Student: The target is a hydroxyacylglutathione hydrolase from Pseudomonadota: MIVEQIWTANNWRNFNYLVVCPETGEALAIDPLDHVKCLKKAQDNGWEITQILNTHEHGDHTGGNSAMMEATGAQLLAHENAKDRIPDIDVGLVAGDRIAVGRSVELEALDTPGHTMSHVCLLSHGETPALFCGDTLFNAGAGNCHNGGHPAELYETFATQLAKLPDQTRVYPGHDYWKNNLGNFR

The starting design is a 64-residue minibinder: SLKEEFEELLKRFEEAAEKYGPNSLAAFLLLNAIFKVIKKAFKKDPEEGRELLEELEKVIEKFQ

Computed backbone of the complex, before any changes:
């Protein structure tokens, strides 16, 4: 499994991701807000983006969807309960759904409410699991719940799901919030 | 004390980051716990909060 972390360098400090099958070159784009950088990275490596996933419905995650779908014809995947908030979902995800990328890559959908109530994380299993956690967990904090979220649900997600994953699990967050969380001190 | 709690968590973070990597789940969860202690220190005494934050930044730089 190839993971390409794409630094958007935007004001919200988003990371976009390509998850690639090394055998086929098929790719899943996760929250590809910067469609230009995501498309260029795929073209430069000979990868074909066949699927787009949104971790949740906020605009700084969904904002590249129309351009990505027009350029690639990729299917759009998101939480099944996000259909009223994210246009053109082809596949509504529920907990435990498996997402295949090419021949050798499989991800499990985790239903991870808290930051928003229609939030999905993706988990790759193996010796070193990978967690694509959107805005649930960052390198210097946890996602706030001020825009469609619930703090009690976020706590439950941490306690029952994330804290139980193997310690070595590699974490791929939706943002680099190190500077933003430091700014909250003053 | 907040400083004692911080130092214990920071030691555990360094150990987890060395063992599993700085981007591991264990390291991320410990970093979040450290951040909560720093928030409490800033609320009690901003100078103490700043000192703990500077110490954390030095440790994180070792893993960049």
């Amino acid at each position: 499994m190839i993971v390409e972390q794409i630094w958007t360098a935007n004001n919200w400090r988003n990371f976009n991701y390509l998850v690639v099958c090394p055998e086929t070159g098929e790719a899943l784009a996760i929250d590809p807000l910067d469609h230009v950088k995501c498309l260029k990275k795929a073209q430069d490596n000979g990868w074909e983006i066949t699927q787009i996933l949104n971790t949740h419905e906020h605009g700084d995650h969904t904002g590249g969807n129309s351009a990505m779908m027009e350029a690639t014809g990729a299917q759009l995947l998101a939480h099944e309960n996000a259909k009223d908030r994210i246009p053109d979902i082809d596949v509504g995800l529920v907990a435990g759904d498996r997402i295949a990328v090419g021949r050798s890559v499989e991800l499990e959908a985790l239903d991870t409410p808290g930051h928003t109530m229609s939030h999905v994380c993706l988990l790759s299993h193996g010796e070193t699991p990978a967690l694509f956690c959107g805005d649930t967990l960052f390198n210097a904090g946890a996602g706030n719940c001020h825009n469609g979220g619930h703090p009690a649900e976020l706590y439950e997600t941490f306690a029952t799901q994330l804290a139980k994953l193997p310690d070595q699990t590699r974490v791929y967050p939706g943002h680099d919030y190190w500077k933003n969380n430091l700014g909250n001190f003053r | 004390s907040l400083k004692e709690e911080f130092e214990e968590l920071l030691k555990r973070f360094e150990e987890a980051a060395e063992k599993y990597g700085p981007n591991s789940l264990a390291a991320f969860l410990l970093l979040n716990a450290i951040f909560k202690v720093i928030k409490k220190a800033f609320k009690k005494d901003p100078e103490e909060g700043r000192e703990l934050l500077e110490e954390l930044e030095k440790v994180i730089e070792k893993f960049q």

Where do they meet?

Tutor: The binder's first helix ends near target D167 and Q168, and the following loop runs beside R170 and V171. Its second helix stretches from L137 toward F185, and its third meets W178 and L182. Throughout, residues numbered above 100 are the target's and the rest the binder's. All structures and outcomes here are predictions, with no measured affinities behind them.

Student: The starting design is our incumbent. Do S24N, F28L and L31K raise, lower or preserve binding?

Tutor: They lower predicted binding sharply. N24 still touches Q168, while L28 keeps L137 and V171 but trades P173 for N139. K31 gains a hydrogen bond to the N139 backbone and packs against W178, though placing a charge there may be costly.

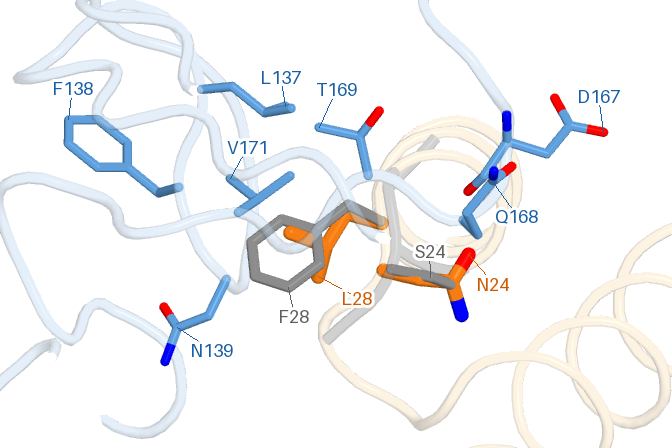
F28L and S24N near target L137, Q168 and V171, with old side chains gray, new ones orange and target residues blue. Only one of the repeated predictions is pictured each time, with dashes for its possible hydrogen bonds; only those that persist from model to model count as bonds in the text.

Student: Are N23I, F28T and K39F deleterious?

Tutor: Yes, deleterious in the prediction. I23 keeps the backbone bond to V171 and adds Y172, and F39 still meets F185. The small, polar T28 loses P173, and L25 slips off T169, which may outweigh the gains.

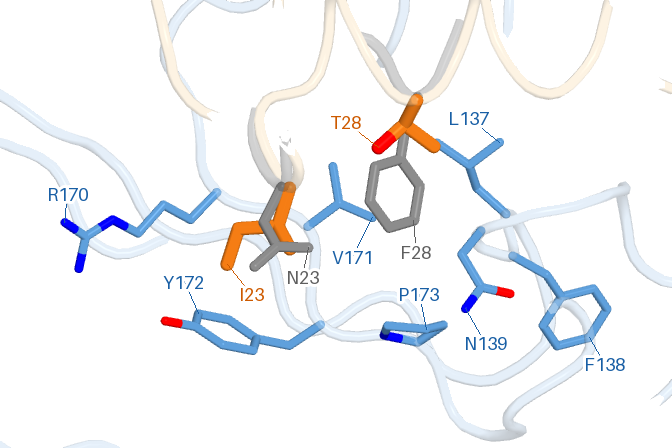
F28T and N23I beside target L137, R170, V171 and Y172.

Student: Any binding benefit from F28I, E57M and I60M?

Tutor: None; they are a predicted liability. I28 exchanges P173 for N139, M57 settles against L182, and M60 stays on W178. These contacts don't clearly explain the decline.

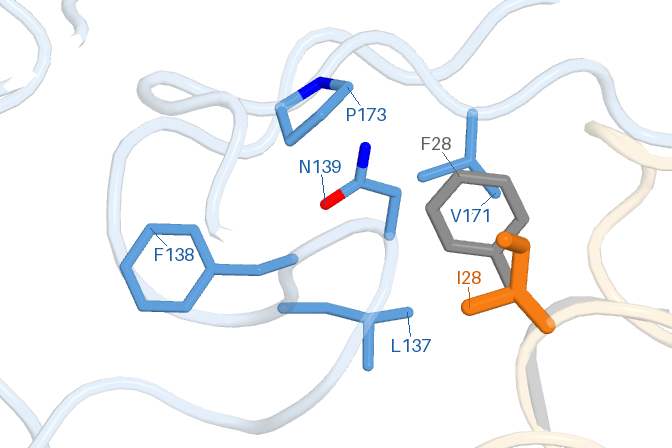
F28I beside target L137, N139, V171 and P173.

Student: How would you classify Y20N, L25P and L29V: enhancing, neutral or detrimental?

Tutor: Severely detrimental by prediction, with no reliable bound arrangement. Y20 had rested on D167 and Q168, and L25 had made backbone bonds to D167 and T169. Proline has no backbone NH to donate, so it plausibly disrupts that pairing.

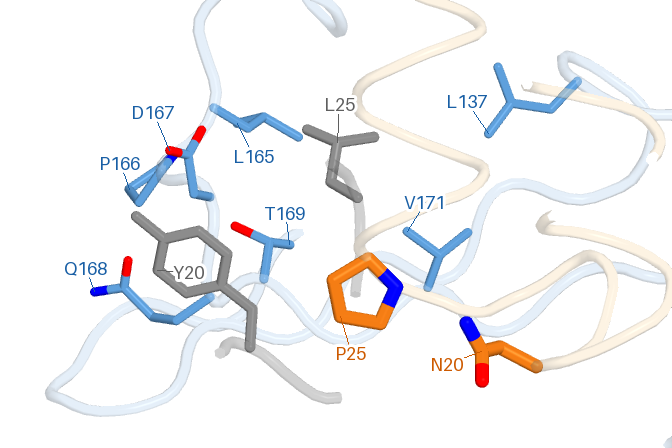
L25P and Y20N near target D167, Q168 and T169.

Student: Is binding diminished with A26K, E54D and I60V?

Tutor: No, predicted binding is enhanced, and this design becomes the incumbent. K26 keeps alanine's contacts with D167, and V60 stays on W178. D54 forms a salt bridge with R186, where E54 had no lasting contact. That bridge may help, but the changes share the credit.

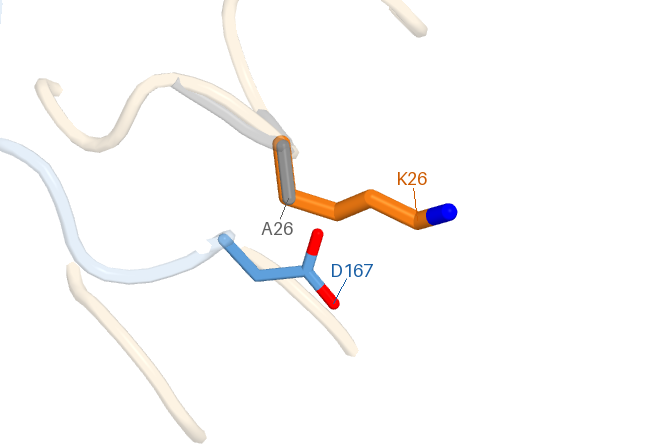
A26K beside target D167.

Student: True or false: adding S24A, K39P and L53I weakens binding.

Tutor: False; predicted binding barely shifts, so the incumbent stays. A24 still touches Q168 and P39 still touches F185, while I53 gives up L182 but keeps F185 and R186. Even a helix-straining proline seems tolerated at 39.

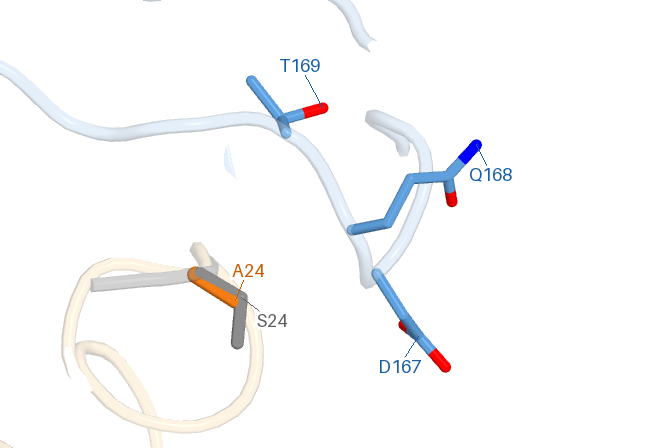
S24A beside target D167, Q168 and T169.

Student: Do F28M, I38V and P46K raise, lower or preserve binding?

Tutor: They preserve it in the prediction, and are not adopted. Flexible, hydrophobic M28 covers the ring's contacts with L137, F138, N139 and V171, missing only P173. The shorter V38 loses F185, and position 46 remains off the interface.

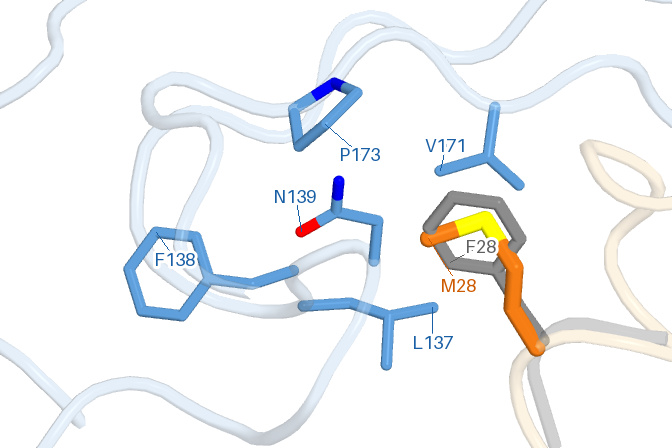
F28M beside target L137, F138, N139 and V171.

Student: Are L25F, L53V and D54E deleterious?

Tutor: Yes, they are predicted to be. F25 keeps its backbone bonds and reaches further, to L137, L162 and A163. However, V53 loses L182 and R186, and E54 drops the salt bridge, suggesting a looser third helix.

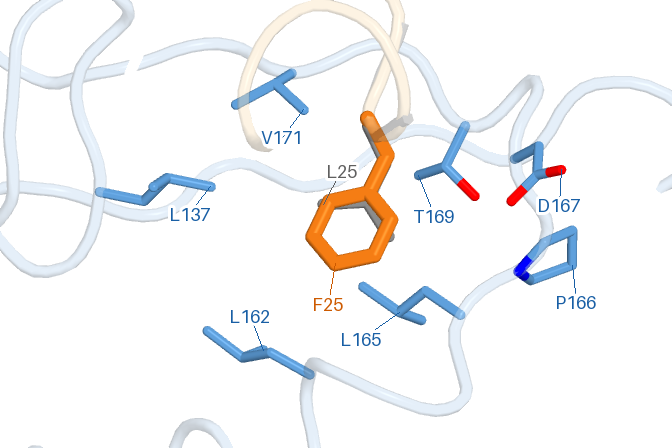
L25F among target L137, L162, L165 and V171.

Student: Any benefit from K39I, F42A and E57A?

Tutor: None; they are a large predicted liability. I39 still meets F185, but A42 hardly reaches the ring that F42 leaned on. A57 keeps L182 and forfeits the incumbent's salt bridge from E57 to R186. Either loss could contribute.

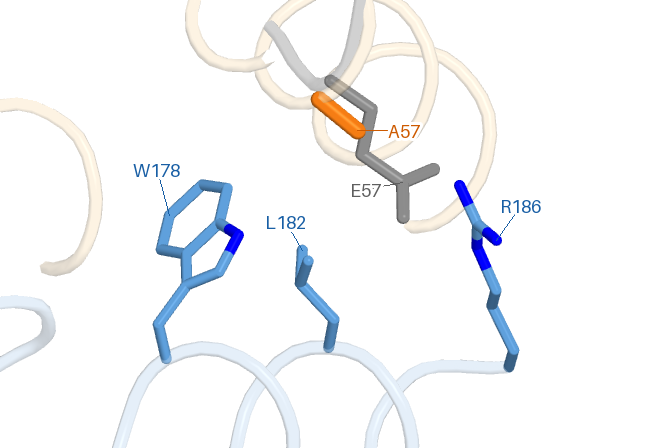
E57A near target W178, L182 and R186.

Student: Are Y20K, K26R and F28E enhancing, neutral or detrimental?

Tutor: Strongly detrimental in the model. K20 loses Q168, while R26 preserves the D167 contacts. E28 retains only V171 of the ring's partners, and a carboxylate probably suits this largely nonpolar patch poorly.

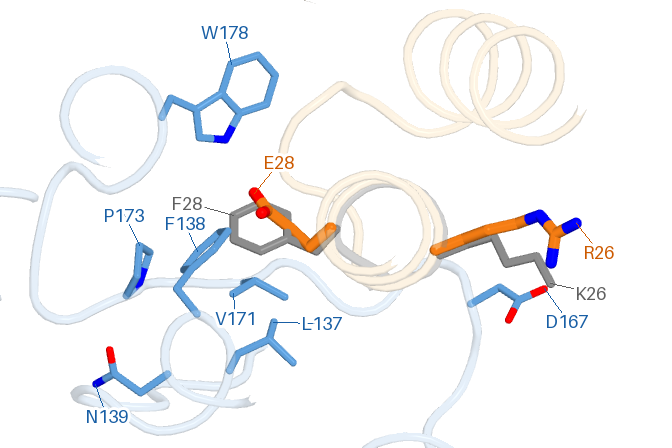
F28E and K26R near target L137, D167 and V171.

Student: Is binding diminished with F28M, K40R and P46K?

Tutor: No, it is predicted to be about the same, and the incumbent remains. M28 again keeps everything but P173. Positions 40 and 46 make no stable contact before or after, so methionine looks like an even exchange here.

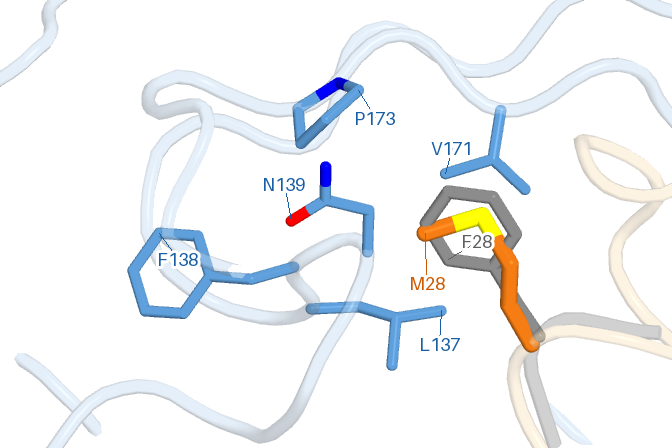
F28M near target L137, V171 and P173.

Student: True or false: F35V, K39V and E57Q make a weaker binder.

Tutor: True, it is predicted to weaken. F35 had spanned A140, W178 and F185, whereas V35 merely grazes A140 and L182, likely leaving that surface underfilled. V39 keeps F185, and Q57 reduces the R186 salt bridge to a hydrogen bond.

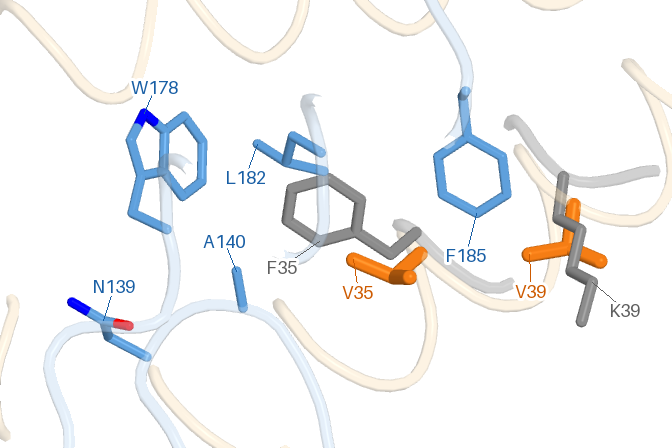
F35V and K39V near target A140, W178 and F185.

Student: What do L25H, D54Y and E57W do to binding?

Tutor: They lower it greatly in the prediction, which finds no convincing placement for the binder. A polar ring replaces the leucine that lay against L165 and V171, and both acids paired with R186 disappear. The damage could come from either region.

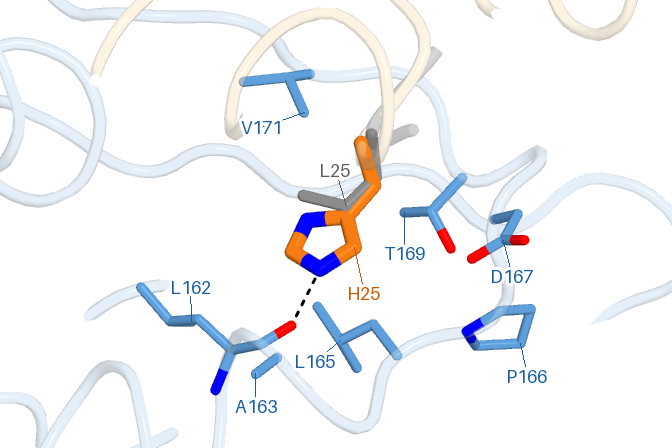
L25H near target L165, T169 and V171.

Student: Are L25H, K26Y and F35L deleterious?

Tutor: Yes, heavily so by prediction. The backbone bonds at 25 and 26 survive, and H25 adds a hydrogen bond to the L162 backbone, but it loses V171. L35 loses W178. The new polar bond apparently cannot offset the lost hydrophobic packing.

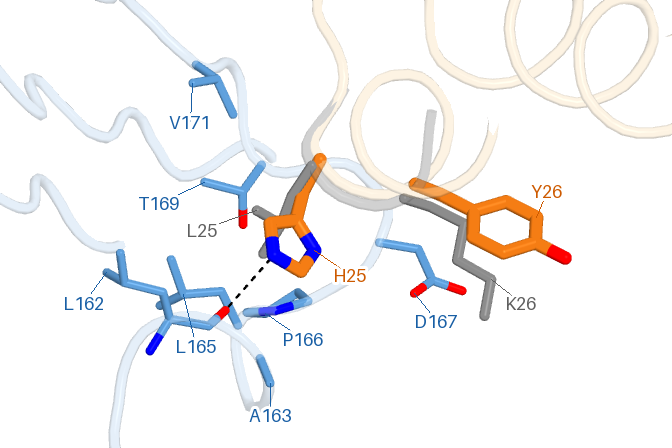
L25H and K26Y beside target L162, D167 and V171.

Student: Any benefit from N23W, F28P and L56W?

Tutor: None; the predicted penalty is large, and the complex is too uncertain to read. N23 had paired with V171, F28 had covered the L137 patch, and L56 had touched W178. Proline may distort the second helix, or the tryptophans may crowd the fit.

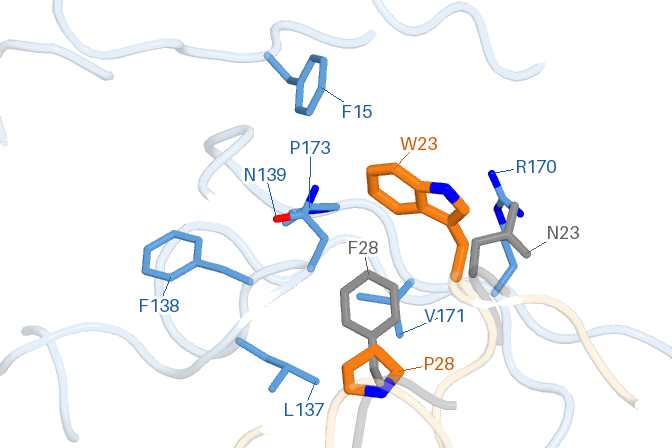
N23W and F28P near target L137, R170 and V171.

Student: How would you classify K26L, F28E and E57P?

Tutor: Highly detrimental, as modelled. L26 keeps the D167 contacts, but E28 again holds only V171. P57 loses both L182 and the R186 bridge, and may also strain the third helix.

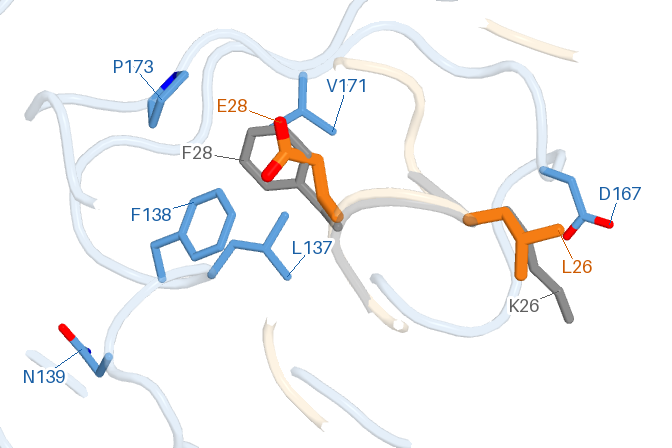
F28E and K26L near target L137, D167 and V171.

Student: Is binding diminished with F28M, K36Q and K39A?

Tutor: No, predicted binding is greatly enhanced, making this the incumbent. M28 leaves the L137 patch and lies against V171 and Y177. Q36 reaches A140, where K36 had no steady partner, and A39 keeps F185. Nearby, L29 now meets F158, L31 meets Y177 and N32 meets L137. Since F28M was neutral in other combinations, replacing the lysines may allow this repacking, though no change is isolated.

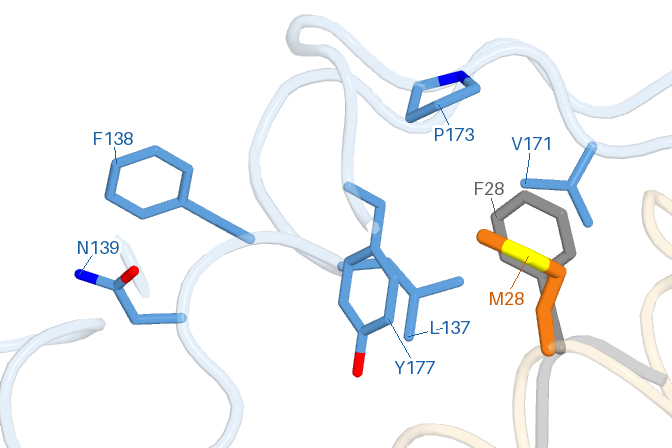
F28M near target L137, V171 and Y177.

Student: True or false: adding Y20R, F42L and D54W weakens binding.

Tutor: True, it becomes far weaker in the prediction. R20 gains a salt bridge to D167 but loses Q168, as does S24. L42 stays on F185, while W54 abandons R186. The new ion pair seems a poor exchange for those losses.

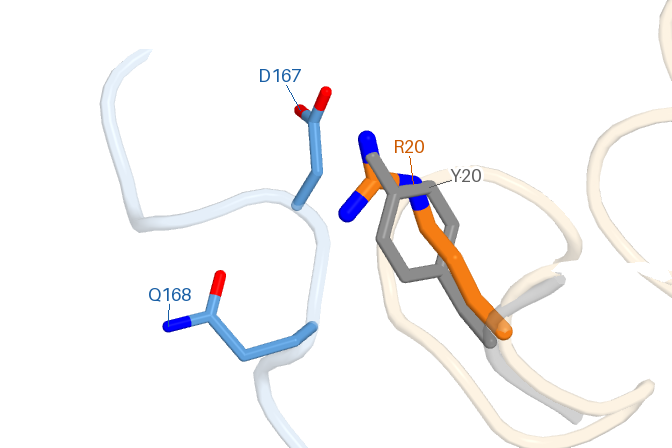
Y20R beside target D167 and Q168.

Student: Which design is best overall?

Tutor: The one carrying A26K, F28M, K36Q, K39A, E54D and I60V, predicted to bind far better than the start, with a confidently modelled interface: SLKEEFEELLKRFEEAAEKYGPNSLKAMLLLNAIFQVIAKAFKKDPEEGRELLDELEKVVEKFQ

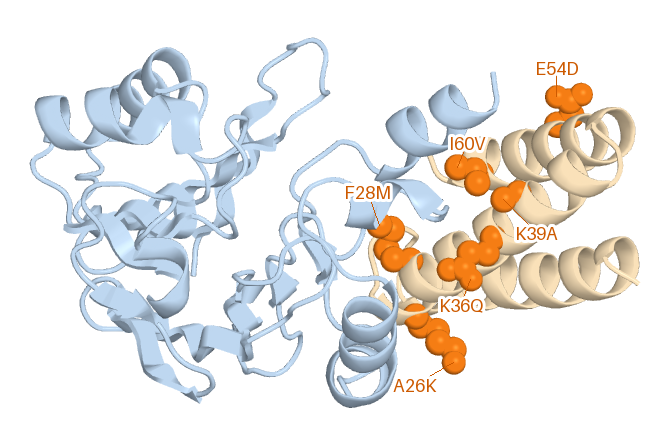
The whole final complex, with the target pale blue, the binder pale orange and side chains that differ from the start as orange spheres.

Student: What does this target want from a binder?

Tutor: The predictions favor backbone pairing from binder positions 23, 25 and 26 to target V171, T169 and D167, supported by Y20 on D167 and Q168 and leucine at 25 against L165 and V171. Along the second helix they favor methionine or phenylalanine at 28, with L29 reaching F158 and L31 and N32 meeting Y177. Aromatic F35 covers Y177, W178 and F185, and F42 also rests on F185. Glutamine at 36 and alanine at 39 do well together with M28. On the third helix, L53 covers L182, L56 and V60 meet W178, and the acids D54 and E57 pair with R186.

The predictions disfavor proline or histidine at 25, proline or acid at 28, smaller side chains at 35 and 42, and losing the acids facing R186. Because the changes come in groups, each preference remains an inference.